# Reading a minibinder's interface with a YdaT domain protein

The surface this binder covers is a stretch of helices and loops on a bacterial toxin YdaT domain-containing protein from Chitinimonas arctica. A helix rich in alanine, threonine and glutamate runs through the site. Around it lie a loop bearing a tryptophan, an arginine-bearing loop that leads into a tyrosine and a methionine, and a pair of alanines from later in the chain.

Target sequence: MPGERMYRMTHSPSEILRTELENWRKDAGWSQETLTATVVEAHFALAAEVSTEITFQRGRDAYQDMRTNKTRLYRWLSVDSADPALPADMVPSILAALPVERRLRAAMAMLGDACQLSIMPRHAKCEGLNVLDLVAETNKEASEGTQALVSLARNPTPEAARKALSEVTHAEAAFHHARVEIEASIAEEDHDPA

Starting binder, 81 residues: GLSPEERRGREIEEVLAEGIPDAEPPQRHIAFQLVWRANDMPHAEVEERIRFLRPAQADEYIALFRRLIAILRRRERRRAA

All structures and binding effects described here are computed predictions, and none has been measured. Each variant adds one mutation to the working design, the best binder found up to that point, and is compared with it.

## The outer helices

The first variant changes binder Glu6 to Thr, and it is predicted to underperform the starting design. Glu6, in helix 1, rests against target Tyr63. With threonine the complex cannot be modelled reliably, so there are no new contacts to read. A short, branched side chain may fail to reach the ring, though this is only a guess.

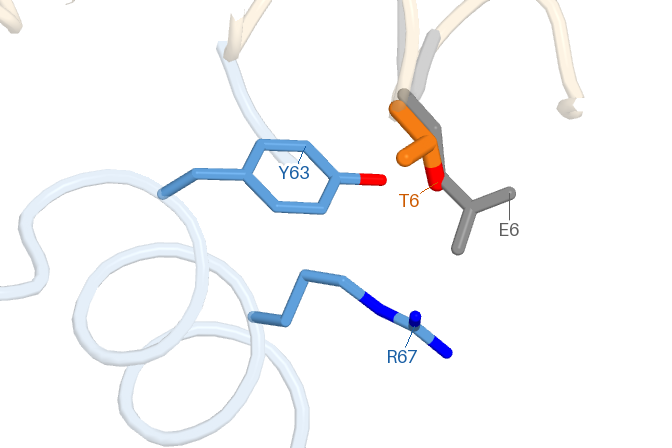
Glu6 to Thr, laid onto the earlier pose near target Tyr63 and Arg67, with the old side chain gray, the new one orange and target residues blue. Dashes in these pictures mark polar contacts in a single prediction; the text goes by what most predictions agree on, which may be fewer bonds.

The Leu53 to Asp variant is a weaker predicted binder than the working design. In helix 3, Leu53 lies against target Glu41, Ala42 and Ala45, and the aspartate version yields no trustworthy placement of the binder. A carboxylate is plausibly a poor partner for alanine methyl groups and a nearby acid.

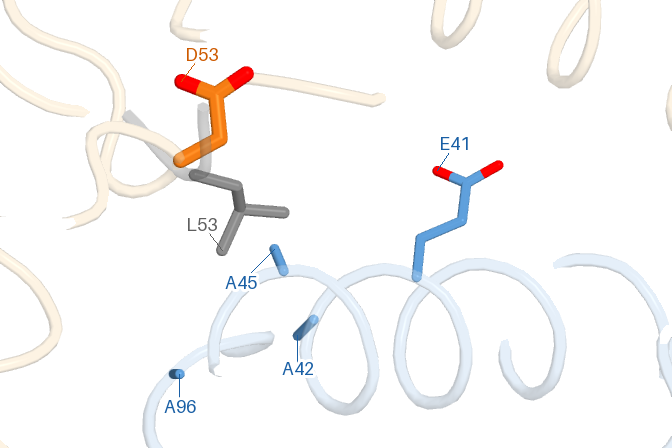
Leu53 to Asp, with target Glu41, Ala42, Ala45 and Ala96.

## The start of helix 2

Changing binder Ile30 to Thr is favorable for predicted binding. Neither residue keeps a steady contact with the target, and the only change elsewhere is that binder Trp36 stops packing against target Thr34. The contacts do not explain the gain. Thr30 is carried forward into the working design.

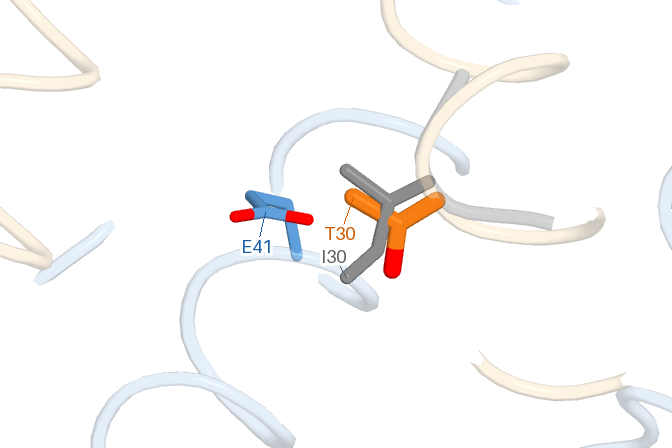
Ile30 to Thr, with target Glu41.

Relative to this new working design, His29 to Gln is expected to bind about the same. The binder's histidine hydrogen-bonds to the backbone of target Gln57 and leans on Arg58. Glutamine gives up that bond, stays against Arg58 and also reaches Ala62, which may be an even trade. His29 stays.

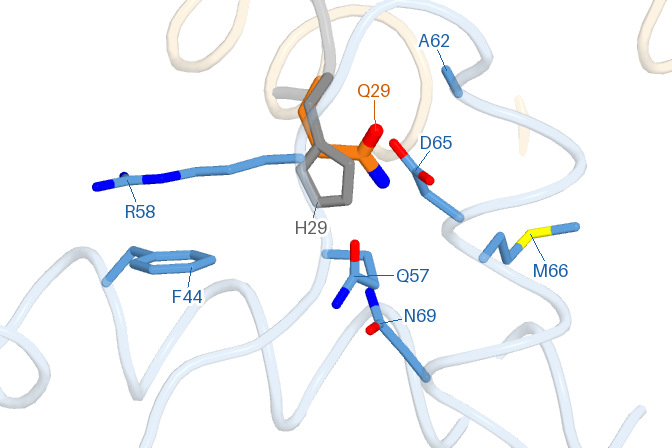
His29 to Gln, with target residues including Gln57, Arg58 and Ala62.

## Around target Glu41

With binder Leu53 changed to Phe, the design is predicted to fall behind the working design. Leucine here touches target Glu41 and Ala42, while phenylalanine touches both and adds Ala45 and Ala96. Touching more of the target need not mean fitting it better: a rigid ring may sit awkwardly on these small residues.

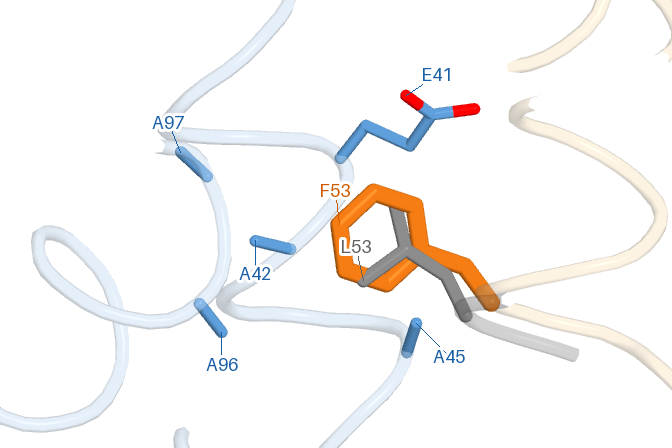
Leu53 to Phe, with target Glu41, Ala42, Ala45, Ala96 and Ala97.

The Arg54 to His variant is computed to be a weaker binder than the working design. From the loop after helix 3, Arg54 forms a salt bridge with target Glu41 and lies against Ala45. Histidine touches and hydrogen-bonds to Glu41 but leaves Ala45. Being shorter and mostly uncharged, it probably cannot replace the ion pair.

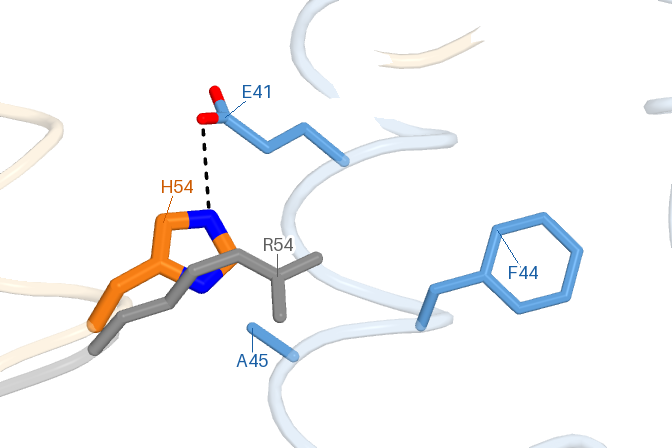
Arg54 to His, with target Glu41, Phe44 and Ala45.

## The Trp30 loop and the Tyr63 patch

Changing binder Asp40 to Gln is about neutral for predicted binding. At the end of helix 2, Asp40 packs against target Trp30 and Thr34, hydrogen-bonds to Ser31 and Thr34, and uses its backbone to bond to Trp30. Glutamine reproduces all of this, although binder Trp36 loses touch with target Glu33. The negative charge appears dispensable, but Asp40 is retained.

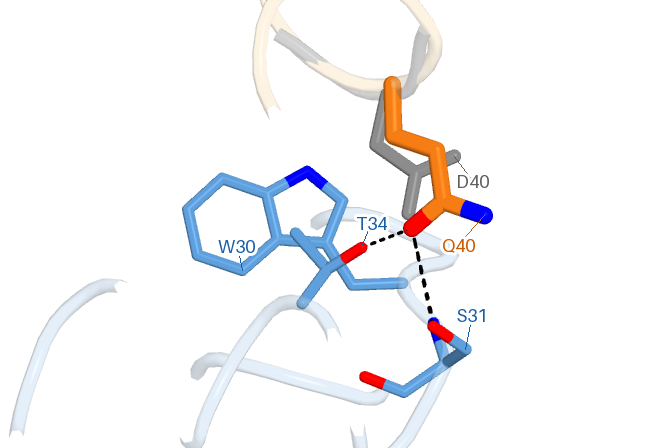
Asp40 to Gln, with target Trp30, Ser31 and Thr34.

Relative to the working design, Glu13 to Arg is predicted to bind far worse. Glu13, in binder helix 1, sits near the like-charged target Asp61 and hydrogen-bonds to the backbone of Tyr63. Reversing the charge might seem helpful, yet arginine only grazes these residues. Binder Pro25 and Pro26 also come away from target Gly59 and Arg58, and binder Asp40 loses its bond to the Ser31 backbone. Perhaps a positive charge sits badly near the arginines of the target's loop and shifts the binder.

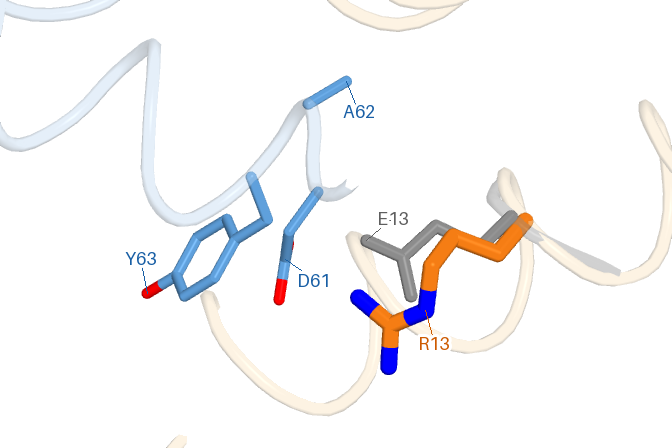
Glu13 to Arg, with target Asp61, Ala62 and Tyr63.

A variant changing binder Trp36 to Phe underperforms the working design in the predictions. From helix 2, the tryptophan packs against target Glu33, Tyr63 and Met66 and hydrogen-bonds to Thr34. Phenylalanine keeps only Glu33 and Met66. Its smaller ring has no NH to donate, which likely accounts for the lost reach and the lost bond.

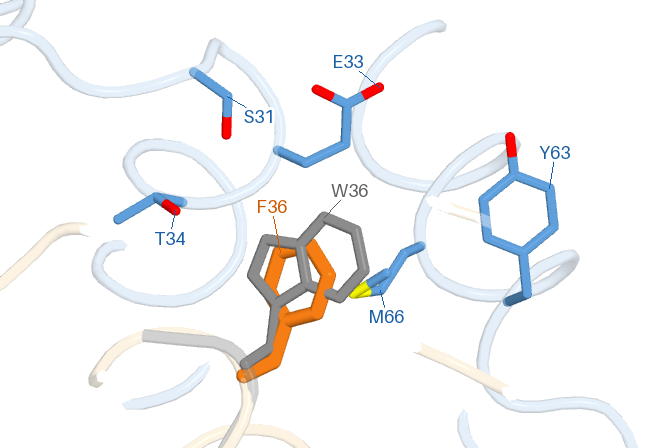
Trp36 to Phe, with target Glu33, Thr34, Tyr63 and Met66.

## Along target Thr34 and Thr38

The Arg37 to Leu variant is a much stronger predicted binder than the working design. Binder Arg37, in helix 2, pairs with target Glu41 in the starting design, but in the working design it merely lies against Thr34 and Ala37. Leucine touches only Ala37, and the wider changes come elsewhere. Binder His29 gains target Phe44, Arg49 gains a hydrogen bond to the Thr38 backbone, and Leu53 moves from Glu41 to Ala96, while Asp40 loses its bonds to Ser31. Replacing a long, unpaired charge with a compact nonpolar group may let the binder settle more closely. Leu37 joins Thr30 in the working design.

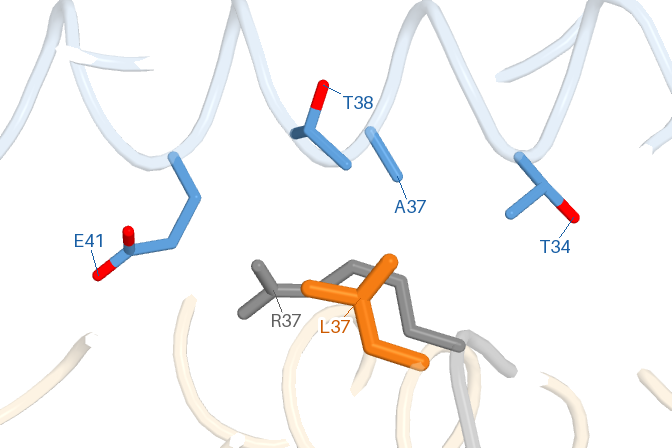
Arg37 to Leu, with target Thr34, Ala37, Thr38 and Glu41.

Changing binder Asp40 to Glu is essentially neutral for modelled binding. Glutamate preserves aspartate's contacts with target Trp30 and Thr34 and restores the hydrogen bonds to Ser31, and binder Leu37 now touches Thr34. These additions bring no clear benefit, so Asp40 remains. As with glutamine, the position seems to accept a longer side chain that can still hydrogen-bond.

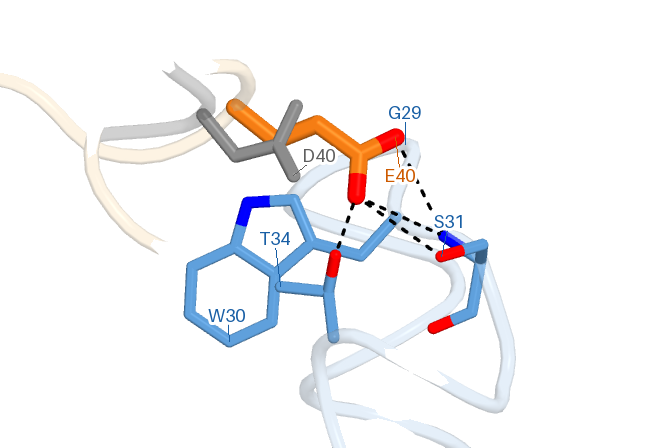
Asp40 to Glu, with target Gly29, Trp30, Ser31 and Thr34.

Relative to the working design, Arg49 to Gln is expected to bind worse. Arg49 extends from binder helix 3, lies against target Thr38 and hydrogen-bonds to the backbones of Thr38 and Ala97. Glutamine only brushes Thr38. Arginine's length and multiple donors probably let it link separate target helices in a way that a shorter amide cannot.

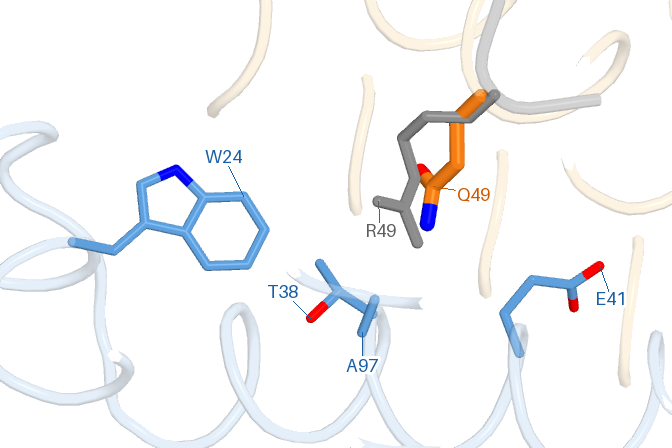
Arg49 to Gln, with target Trp24, Thr38, Glu41 and Ala97.

## Beside the Arg58 loop

With binder Pro25 changed to Asp, the design is predicted to fall far short of the working design. The proline, at the start of helix 2, only skims target Arg58 and Gly59, and aspartate makes no lasting contact. Binder Pro26 loses Arg58, and both Phe52 and Leu53 lose Ala96, while Glu13 gains Ala62. So light a contact hardly explains so large a drop. Proline may instead fix the local backbone and help orient the helix.

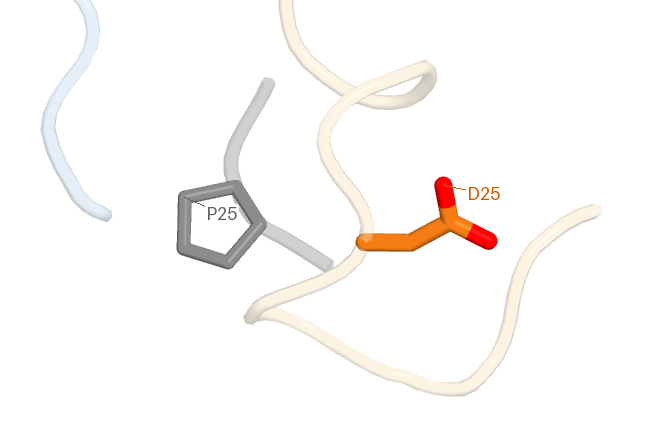
Pro25 to Asp, with the old binder laid onto the new pose and no target residue close enough to draw.

The Glu13 to Tyr variant differs little from the working design in predicted binding. Binder Glu13 by now makes only glancing contact with target Arg60 and Ala62. Tyrosine packs against Tyr63 and hydrogen-bonds to Asp61 and to the backbones of Ala62 and Tyr63, yet these contacts bring no evident gain, and Glu13 stays. Since a large neutral residue is tolerated, bulk alone is unlikely to explain the arginine result.

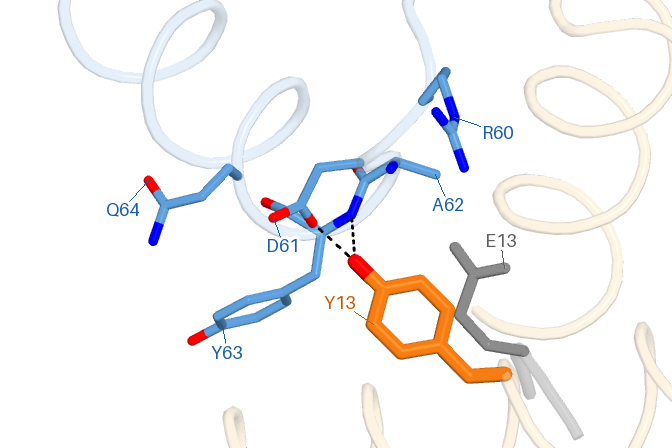
Glu13 to Tyr, with target residues including Arg60, Asp61, Ala62 and Tyr63.

## The Glu41 helix and its neighbors

Changing binder Arg54 to Glu is unfavorable for predicted binding. Glutamate keeps the contact with target Ala45 but cannot form arginine's salt bridge to Glu41. Binder Arg49 pairs with Glu41 instead, and Leu53 shifts from Ala96 toward Glu41, evidently without making up the loss. Together with the histidine variant, this suggests that position 54 needs a positive charge.

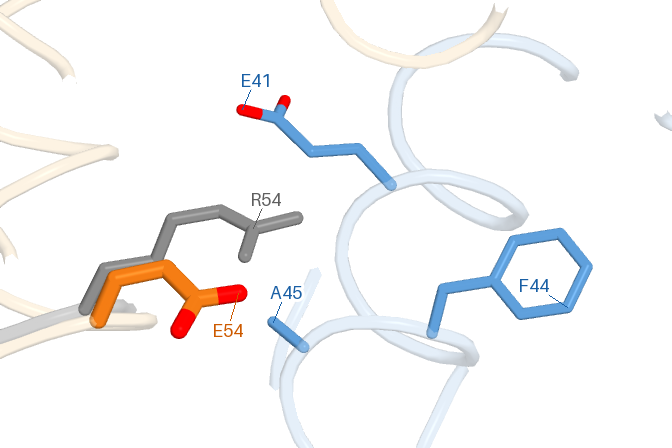
Arg54 to Glu, with target Glu41, Phe44 and Ala45.

Relative to the working design, Trp36 to Gln is computed to bind much worse. The binder's tryptophan bonds to target Thr34 and packs against Tyr63 and Met66, whereas glutamine makes only faint contact with Thr34, Met66 and nearby residues. Elsewhere, binder Glu5 comes up against the like-charged target Glu33, Leu37 gains Thr38, and Leu53 loses Ala96. Phenylalanine offers a ring without a donor and glutamine a donor without a ring; the site appears to want both.

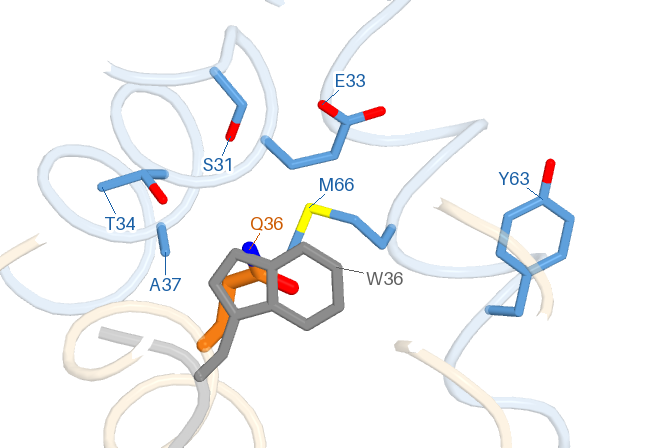
Trp36 to Gln, with target residues including Thr34, Tyr63 and Met66.

## The Ala96 edge

Changing binder Leu53 to Phe, now with Leu37 present, gives a variant predicted to trail the working design. Leucine touches target Ala42 and Ala96. Phenylalanine keeps both and adds Ala45, but neighboring binder Phe52 loses Ala96. The ring fares worse in both backgrounds, which supports the idea that it is too bulky for this spot.

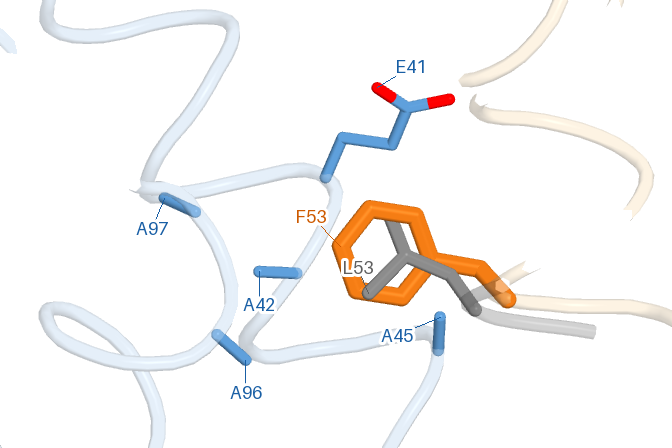
Leu53 to Phe in the Leu37 background, with target Glu41, Ala42, Ala45, Ala96 and Ala97.

The Phe52 to Tyr variant is predicted to bind about as well as the working design. In binder helix 3, Phe52 rests against target Ala96 and Arg103. Tyrosine stays against Arg103 and hydrogen-bonds to it and to the Ala96 backbone, while the packing of positions 52 and 53 against Ala96 is lost. Polar gains and nonpolar losses may cancel, and Phe52 is kept.

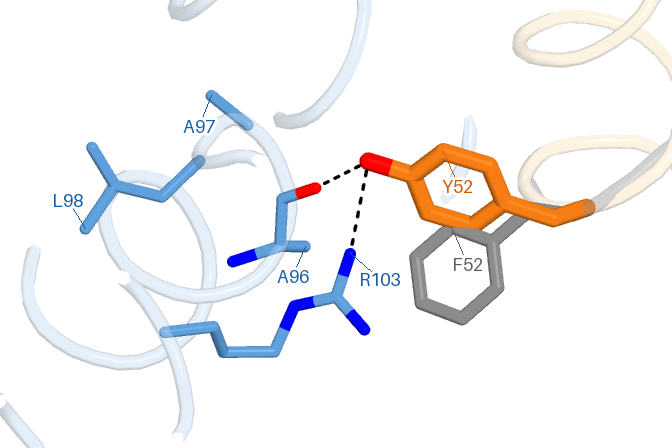
Phe52 to Tyr, with target Ala96, Ala97, Leu98 and Arg103.

## What the target asks of a binder

The best design overall carries Ile30 to Thr and Arg37 to Leu. It is predicted to bind far better than the starting design, and its interface is modelled with confidence.

Final sequence: GLSPEERRGREIEEVLAEGIPDAEPPQRHTAFQLVWLANDMPHAEVEERIRFLRPAQADEYIALFRRLIAILRRRERRRAA

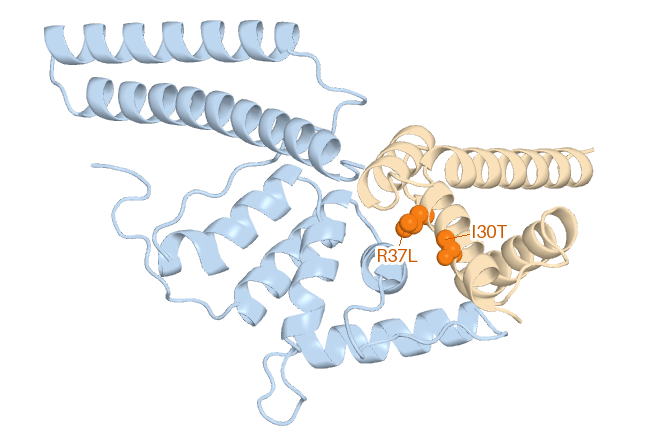
The final complex, with the target pale blue, the binder pale orange and the side chains that differ from the start as orange spheres.

On binder helix 2, the predictions favor tryptophan at position 36, covering target Tyr63 and Met66 while bonding to Thr34, and leucine over arginine at 37, facing target Ala37. Binder Phe32, Gln33 and Met41 also contact the target but are untested. Position 40 accepts aspartate, glutamate or glutamine beside target Trp30, and position 29 accepts histidine or glutamine. Proline is preferred at 25 and threonine at 30, though neither has much direct contact.

Toward the other end of the binder, the predictions favor arginine at 49, to reach the target backbone at Thr38 and Ala97, and at 54, to pair with Glu41. Between them, position 52 takes phenylalanine or tyrosine against target Arg103, and position 53 suits a medium-sized aliphatic residue, leucine, over the target's alanines.

The predictions argue against smaller side chains at binder positions 36 and 49, an acid or a bulky ring at 53, losing the positive charge at 54, aspartate at 25, arginine at 13, and threonine in place of the Glu6 that rests on target Tyr63. Extra contacts alone are a poor guide to predicted binding here, so judge each mutation also by how the rest of the binder sits.